Nanobody variants against a post-transcriptional regulator from Alicyclobacillaceae

A tryptophan was the most distinctive residue of this site on the target, a post-transcriptional regulator from Alicyclobacillaceae. It sat on a helix, in a surface made of several helices and two loops. The binder was a nanobody of 121 residues. Every structure and every verdict on binding below came from computation, and none from an experiment.

Target sequence: MNGSDDKVTIGSSDDTNEFVESQKTEESSAKSLLSADELSLMIEELCHSKAEEFSFFGYKNITGQEIWECVSSRYKKGMPPLYKIVDDILSLRVNAFMDWALMSVYKR

Starting nanobody: QVQLQESGGGLVQAGGSLRLSCTYSGQTFGILFLGWFRQAPGKERETVATIEVADGGTQYADAVKGRFTISRDNAKDTVYLEMNSLKPEDTAVYYCASIVRSPKPGFDINWGQGTQVTVSS

Folding the sequences together gives this model.
């Protein structure tokens, strides 16, 4: 939805994607405010990229949705900082994902 | 999913101070950020201040840096906006909002109802 919805964000309305890496080295210049839409797009693209990575290793039919479900399943007791969420997606290993997927089948 | 309720708005003279409060409830474990936003008549809603729940990191719009402070009391599920050195330009409806985890990759935003702040000259 392009600016369809409430795009009001932690930055200003219609602000650019300037999520500050929590790390203070920012170079502060990286410090910025993001919209919920921009943050969502970033997470969606990271999860899709991870699913493609697993596909290169021969694990077909994994979706970015499943990557997100796997990573975020550990956040049931509270969200970590954004940089940790990004790190968790980037560092997810295929065997950890497959173990999680197997446990999810048993919980059906 | 997350419900937000603001209080503390009102009329204040320029130079004065005001403290806004916002209590949040519901599925609060999914909250990544809490924030205060404002909308002046005829203008678009803009971010005032945000706080990242996990580590307390804060950000402020340039127009309010040094005058406003966002803080959170985790035990009471309440976020505050302390507003000092208020100017007529700060007159707006102030909204509390949360950025929360979505079932889809990404996040959603939940809004409070808003509280009026009016700063007279």
């Amino acid at each position: 939805m392009n600016g369809s919805d409430d795009k009001v964000t932690i930055g200003s309305s219609d602000d650019t994607n300037e999520f500050v890496e929590s790390q203070k080295t920012e170079e502060s210049s990286a410090k910025s405010l993001l919209s919920a839409d921009e943050l969502s797009l970033m997470i969606e693209e990271l999860c899709h990229s991870k699913a493609e990575e697993f596909s290169f290793f021969g694990y077909k039919n994994i979706t970015g949705q499943e990557i997100w479900e796997c990573v975020s399943s550990r956040y049931k007791k509270g969200m970590p900082p954004l940089y940790k969420i990004v790190d968790d997606i980037l560092s997810l290993r295929v065997n950890a994902f497959m173990d999680w997927a197997l446990m999810s089948v048993y919980k059906r | 999913q997350v419900q937000l309720q603001e209080s503390g708005g009102g009329l204040v003279q320029a130079g004065g101070s005001l403290r806004l409060s916002c209590t949040y409830s519901g599925q609060t474990f999914g909250i990544l950020f809490l924030g205060w936003f404002r909308q002046a008549p005829g203008k678009e809603r803009e971010t005032v201040a945000t706080i990242e729940v996990a580590d307390g990191g804060t950000q402020y719009a340039d127009a309010v840096k040094g005058r406003f402070t966002i803080s959170r009391d985790n035990a009471k599920d309440t976020v505050y906006l302390e507003m000092n050195s208020l100017k007529p330009e700060d007159t707006a409806v102030y909204y509390c909002a949360s950025i929360v985890r979505s079932p889809k990759p990404g996040f959603d935003i939940n809004w409070g109802q808003g509280t009026q702040v009016t700063v007279s000259s």

Residues are numbered sequentially along each chain, without an antibody numbering scheme. In the starting model, the nanobody's CDR3 lay against that tryptophan, target W68, and its neighbours, while CDR1 and CDR2 met the target stretch from K77 to L82. All replacements were in the nanobody. Each variant was made from, and compared with, the working design, meaning the best design up to that point.

1. I99Y replaced a CDR3 isoleucine that only grazed target A36 and L39. The variant was predicted to boost binding and became the working design. The tyrosine rested against target S35, A36 and L39 and hydrogen-bonded to the backbone of target L34. Elsewhere, binder L32 reached target I85 and binder F33 reached target L82, while binder R101 lost contact with target W68. The longer side chain probably bridged a gap, offering a ring to the nonpolar surface and a hydroxyl to the backbone.

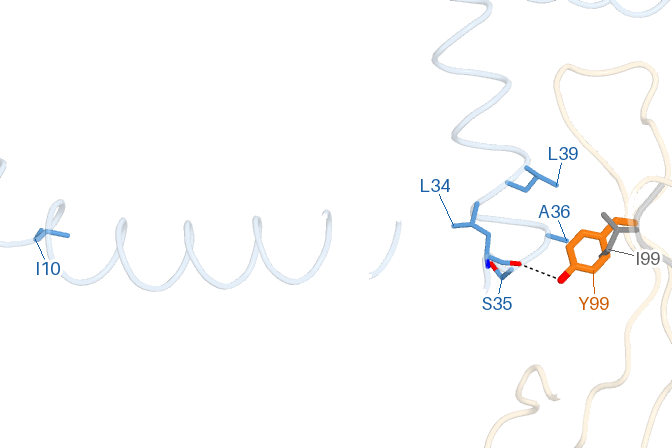
I99Y beside target L34, S35, A36 and L39, with the old side chain in gray, the new one in orange and target residues in blue. These views use one predicted model apiece and draw its polar contacts as dashes; the text counts only contacts that most of the models share.

2. E52T shortened a CDR2 glutamate that lay against target P81 and hydrogen-bonded to the backbone of target L82. The calculation strongly disfavored it, and E52 stayed. No reliable pose emerged, so the new contacts could not be read. A plausible explanation was that threonine lacked the reach to accept the same hydrogen bond.

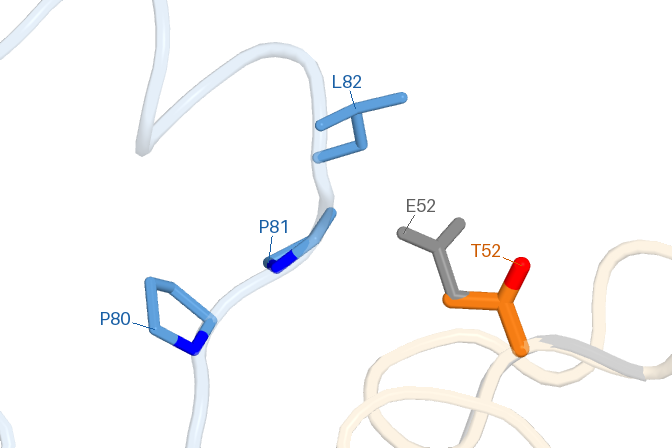
E52T near target P80, P81 and L82, with the variant laid onto the earlier design's pose.

3. R101L removed a CDR3 arginine that touched target M79 and hydrogen-bonded to the backbone of target S72 and Y75. This was predicted to strengthen binding, and it joined Y99 in the working design. Leucine gave up the hydrogen bonds but nestled against target W68, S72 and M79. A patch lined by tryptophan and methionine apparently suited a compact hydrophobic group better than a long, charged one.

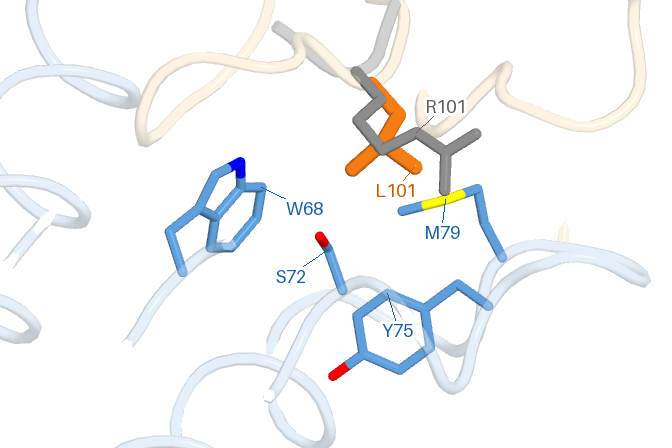
R101L among target W68, S72, Y75 and M79.

4. P105V changed the CDR3 proline that sat against target I43, E44, Q65 and W68. Binding was predicted to weaken sharply, so the proline was kept. Valine touched the same residues and even added a backbone hydrogen bond to target Q65, although binder F33 lost target L82. The local contacts did not explain so large a penalty. Proline restricts its own backbone and may have been holding the loop in shape.

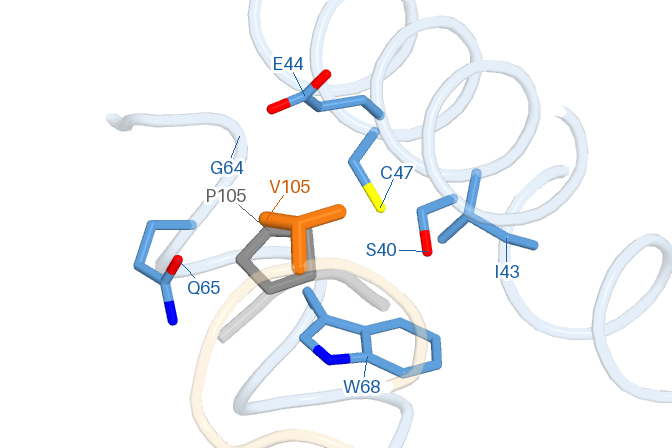
P105V with target I43, E44, Q65 and W68.

5. L32F enlarged a CDR1 leucine in contact with target L82 and I85. The replacement was predicted to impair binding and was dropped. Phenylalanine kept those partners and added target M79 and P81, but binder F33 lost target L82 and binder Y99 lost its hydrogen bond to target L34. The ring may have won its extra contacts by crowding other parts of the interface.

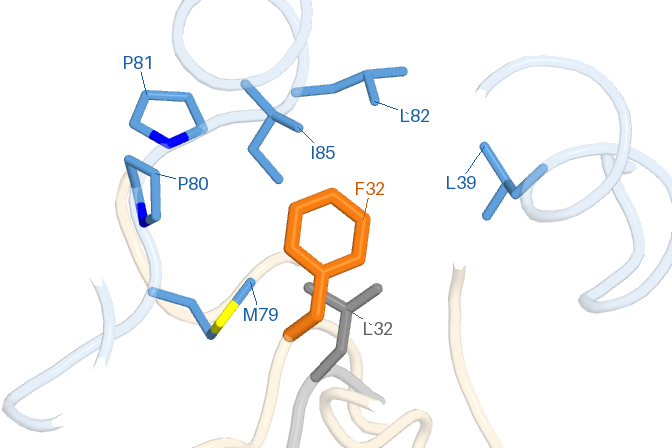
L32F next to target M79, P81, L82 and I85.

6. S102M altered a CDR3 serine whose link to the target was a backbone hydrogen bond to W68. The variant was predicted to be very harmful and was set aside. That bond survived and the methionine side chain found no partner, while binder L101 slipped away from target S72. The contacts said little about the cause, though a small polar residue may have suited the loop's conformation better.

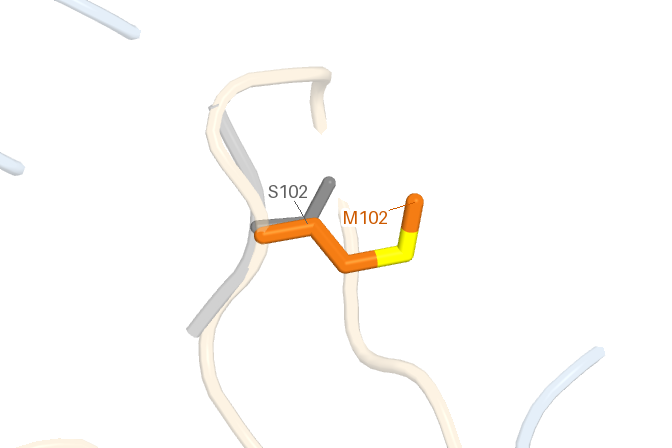
S102M, with no target residue close enough to be drawn.

7. G30S and L101E came together. Glycine 30 in CDR1 had brushed target M79, and leucine 101 had rested on target W68, S72 and M79. The pair was predicted to diminish binding greatly, and neither was kept. The model found no dependable pose. Putting a carboxylate into a largely nonpolar patch was a likely cost, but the effect of G30S could not be separated from it.

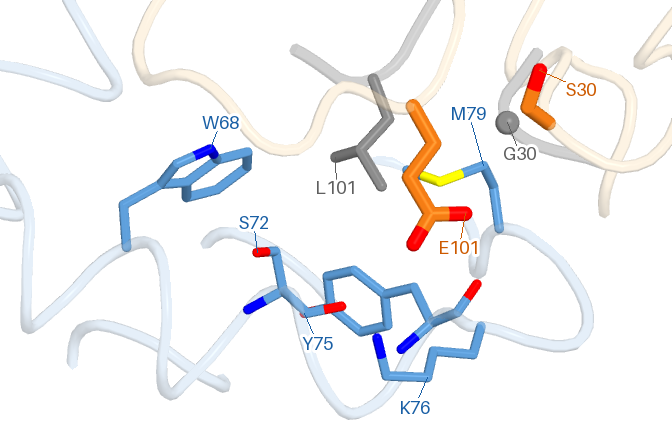
L101E and G30S with target W68, S72, Y75, K76 and M79, the variant laid onto the earlier design's pose.

8. F29S and P103N changed CDR1 and CDR3 at once. By this stage F29 only skimmed target K76, G78 and M79, and P103 made a backbone hydrogen bond to target Q65. The calculation favored the pair, and both entered the working design. S29 hydrogen-bonded to the backbone of target K76, touched target K77 and made a backbone-to-backbone bond with target M79. N103 kept the bond to Q65. A small polar residue may have let CDR1 settle against the target loop, but neither replacement was tried alone, so neither could take the credit.

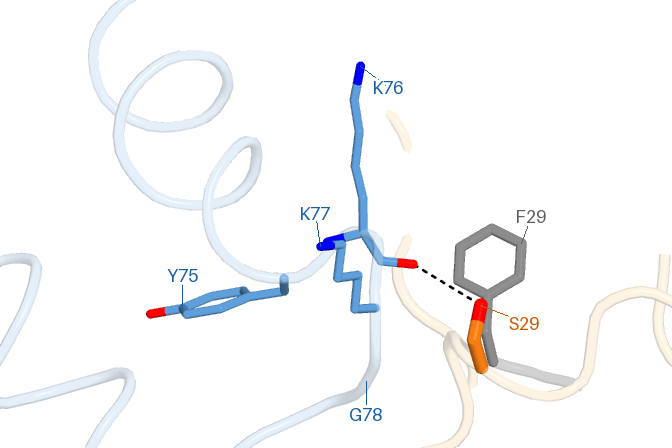
F29S beside target Y75, K76, K77 and G78.

9. S29E and G106E introduced two acidic side chains. S29 had engaged target K76, K77 and M79, while G106 in CDR3 lightly touched target S40, I43 and W68. The variant was predicted to weaken binding severely and was discarded. The pose shifted, E29 retained only the backbone bond to M79, and E106 ended up close to target E44. Binder D55 gained target P81, but binder Y99, L101 and P105 each lost some contact. Repulsion between E106 and E44 and the loosened CDR1 could both have contributed.

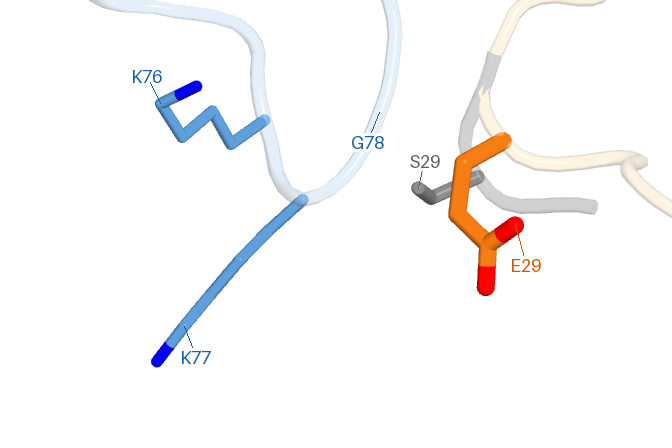
S29E near target K76, K77 and G78.

10. D55N neutralized a CDR2 aspartate at the fringe of target P81. It was predicted to be harmless but no real help, and the working design kept D55. Asparagine made the same glancing contact, which suggested that the charge mattered little there.

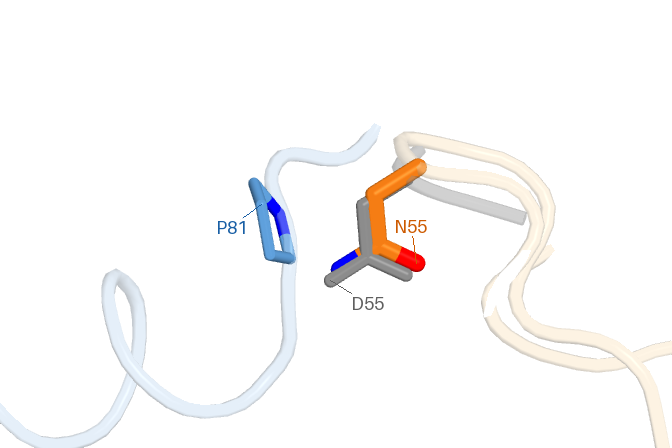
D55N near target P81, with the old binder laid onto the new pose.

11. L101N put an amide in place of the leucine, which now lay against target W68, S72, Y75 and M79. Predicted binding was greatly diminished, and leucine stayed. Asparagine held on to M79 alone. Because the two side chains are similar in size, the result pointed to hydrophobic character as an important part of what this patch required.

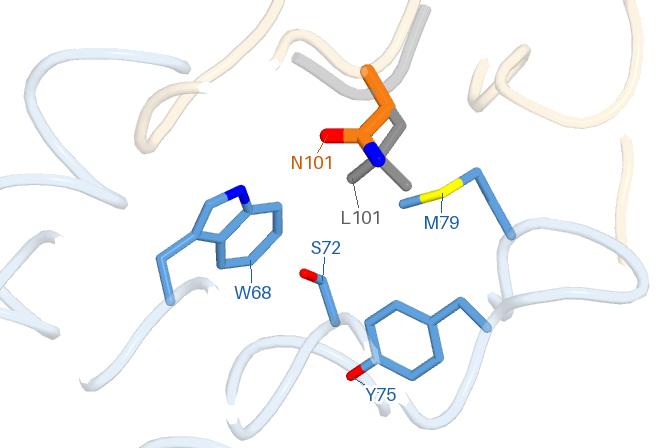
L101N among target W68, S72, Y75 and M79.

12. Y99R and P105G replaced the tyrosine resting on target S35, A36 and L39 and the proline resting on target I43, E44, Q65 and W68. The combination was heavily disfavored by the calculation and went no further. It yielded no trustworthy pose. Arginine would bring charge to a mostly nonpolar spot, and glycine would loosen the loop while removing the proline's contact surface. Either could have been responsible.

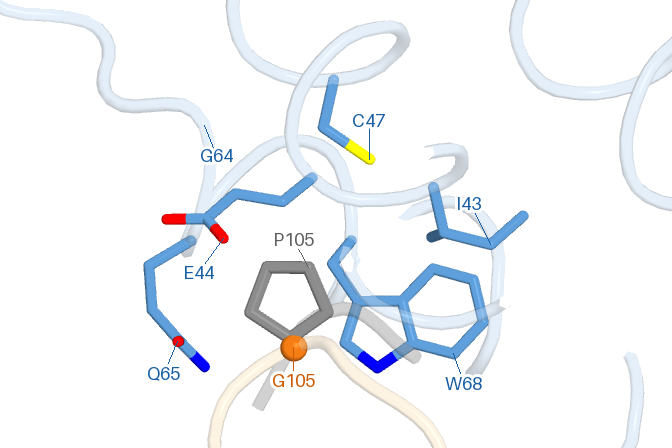
P105G with target I43, E44, Q65 and W68, the variant laid onto the earlier design's pose.

13. G57S added a small side chain at a CDR2 position with no stable target contact. Binding was predicted to stay about the same, so G57 remained. Serine found no steady partner either, although binder L32 picked up target M79. The position seemed to lie outside the interface proper.

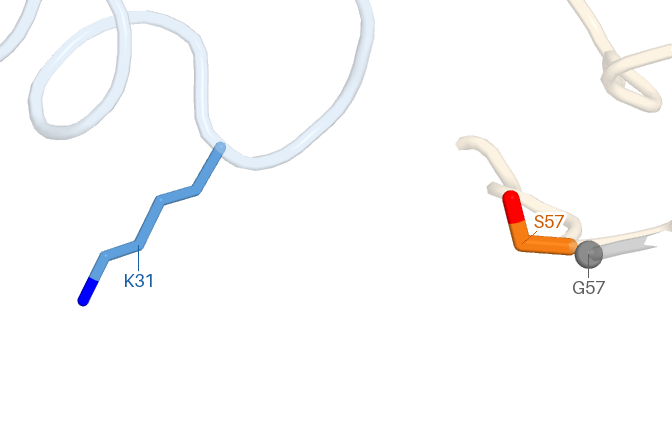
G57S in the vicinity of target K31.

14. P105E and G106Y changed adjacent CDR3 residues. The proline had lain against target I43, E44, Q65 and W68, and the glycine had grazed target S40, I43 and W68. Together they were predicted to impair binding badly, and both were rejected. E105 was left with a backbone hydrogen bond to target S40, while Y106 covered target S40, I43, E44 and W68. Binder F107 gained target I43, but binder K104 lost its backbone bond to target W68. The loop appeared to have rearranged, with the tyrosine occupying much of the proline's former surface.

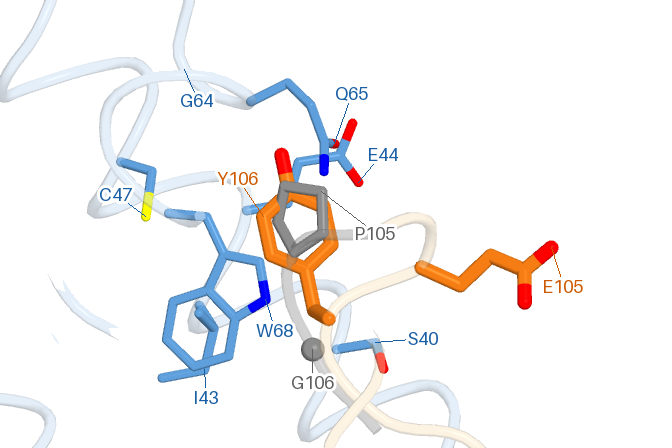
G106Y and P105E with target S40, I43, E44, Q65 and W68.

15. G57E and F107L paired the noncontacting CDR2 glycine with a CDR3 phenylalanine that touched target M79 and made a backbone hydrogen bond to target S40. The variant was predicted to be strongly harmful and was not carried forward. E57 made no lasting contact, and L107 kept the S40 bond but traded M79 for target L39. Binder L32 gained target M79, and binder S29 lost its bond to target K76. Losing the aromatic ring was the more obvious suspect, although the added charge was not ruled out.

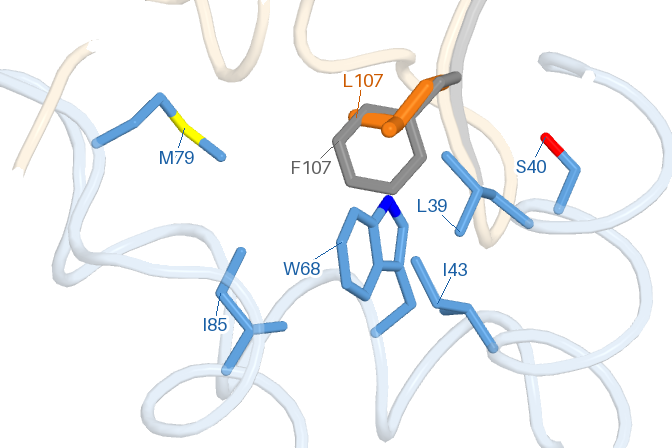
F107L among target L39, S40, I43, W68 and M79.

16. I109T made a CDR3 residue smaller and more polar where it leaned on target A36. The calculation was essentially indifferent, and I109 was retained. Threonine only brushed A36, and binder S29 again lost its bond to target K76. Neither contact therefore seemed decisive on its own.

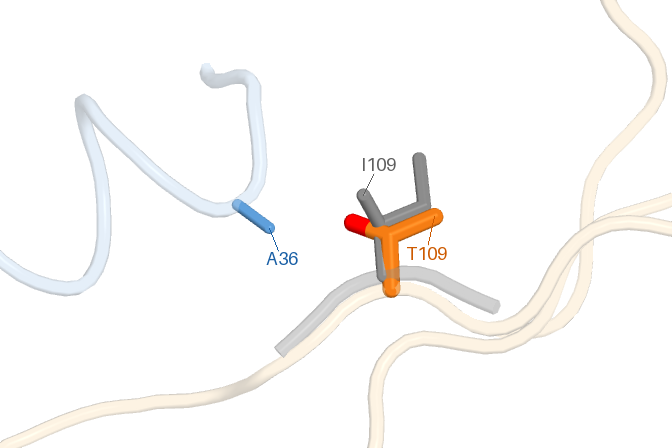
I109T beside target A36.

17. K104V and G106I placed two branched residues around binder P105. K104 had made a backbone hydrogen bond to target W68, and G106 had lightly touched target S40, I43 and W68. A large loss of binding was predicted, so the working design stood. V104 had no steady contact, while I106 pressed against target I43, E44 and W68. Binder L101 lost target S72, and binder P105 lost target Q65. Side chains that branch next to the backbone limit its angles, and these may have distorted the loop.

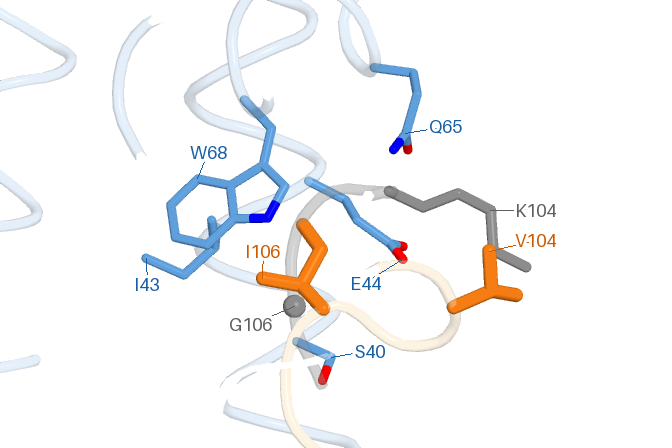
G106I and K104V with target S40, I43, E44, Q65 and W68.

18. L101W and F107V enlarged one hydrophobic residue and shrank another. L101 had contacted target W68, S72, Y75 and M79, and F107 had touched target M79 and bonded through its backbone to target S40. The pair was predicted to weaken binding markedly and was abandoned. W101 reached only W68 and M79, and V107 kept the S40 bond but lay against target A36 and L39. Binder D55 gained target P81, while binder S29 lost its bond to target K76 and binder L32 lost target L82. Tryptophan may have been too bulky, valine too short, or both.

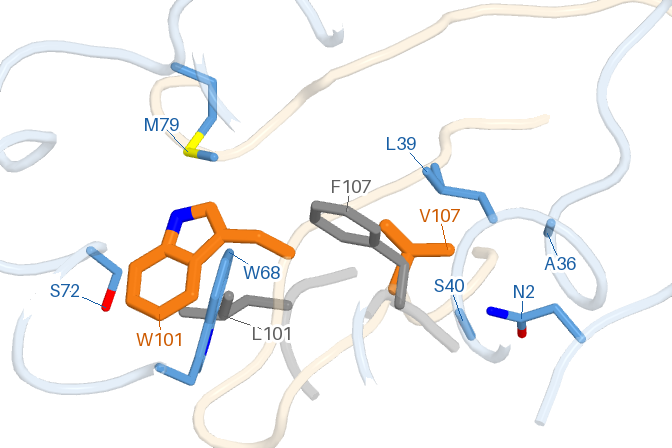
F107V and L101W with target A36, L39, S40, W68, S72 and M79.

19. I31M and G57S changed a CDR1 isoleucine that just reached target M79 and the CDR2 glycine that had no steady partner. They were predicted to leave binding much as it was, and neither was adopted. M31 touched M79 just as faintly, and S57 again stayed clear of the target. Both positions seemed peripheral enough to tolerate these mild changes.

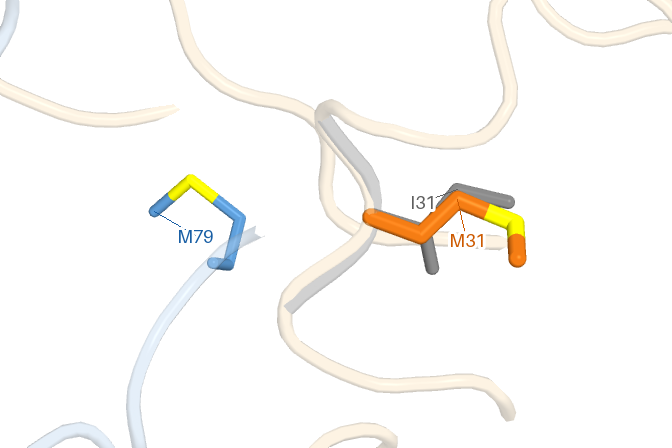
I31M near target M79.

The best design overall was variant 8, carrying F29S, I99Y, R101L and P103N. It was predicted to bind far better than the starting nanobody, and its interface was modelled with confidence.

Final nanobody: QVQLQESGGGLVQAGGSLRLSCTYSGQTSGILFLGWFRQAPGKERETVATIEVADGGTQYADAVKGRFTISRDNAKDTVYLEMNSLKPEDTAVYYCASYVLSNKPGFDINWGQGTQVTVSS

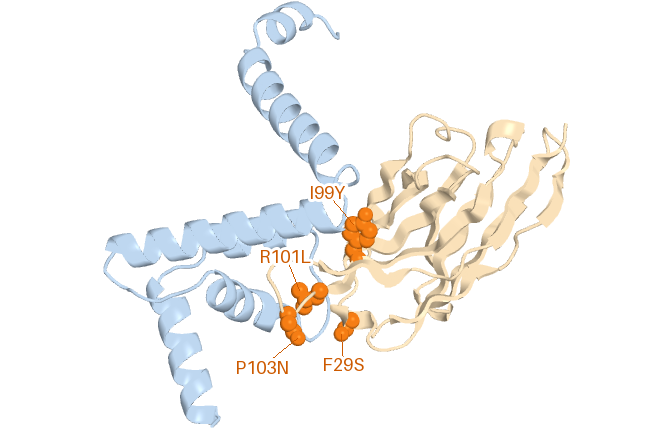
The whole final complex, with the target in pale blue, the binder in pale orange and the side chains that differ from the start as orange spheres.

For this target, the predictions favored a CDR3 closely fitted around target W68. Binder position 101 did best with leucine, a medium-sized hydrophobic side chain facing target W68, S72, Y75 and M79. Position 99 did best with tyrosine, lying along target S35, A36 and L39. The binder backbone from 102 to 104 hydrogen-bonded to target W68 and Q65, and serine was preferred to methionine at 102. Proline was favored at 105, against target I43, E44, Q65 and W68. Every variant that replaced binder G106 or F107 was strongly disfavored, though each also carried a second replacement.

On the other side of the site, the predictions favored glutamate at binder position 52, reaching the backbone of target L82, and leucine over phenylalanine at 32. Serine at 29 fitted the target loop from K76 to M79, with its benefit seen only alongside N103. Mild changes at binder positions 31, 55, 57 and 109 made little difference.

The calculations argued against polar or charged side chains at 101 and against shortening E52 or replacing P105. With less certainty, they also argued against an acidic residue near target E44 and added bulk at 106. Extra contacts were a poor guide by themselves, since several disfavored variants gained them while disturbing the fit elsewhere.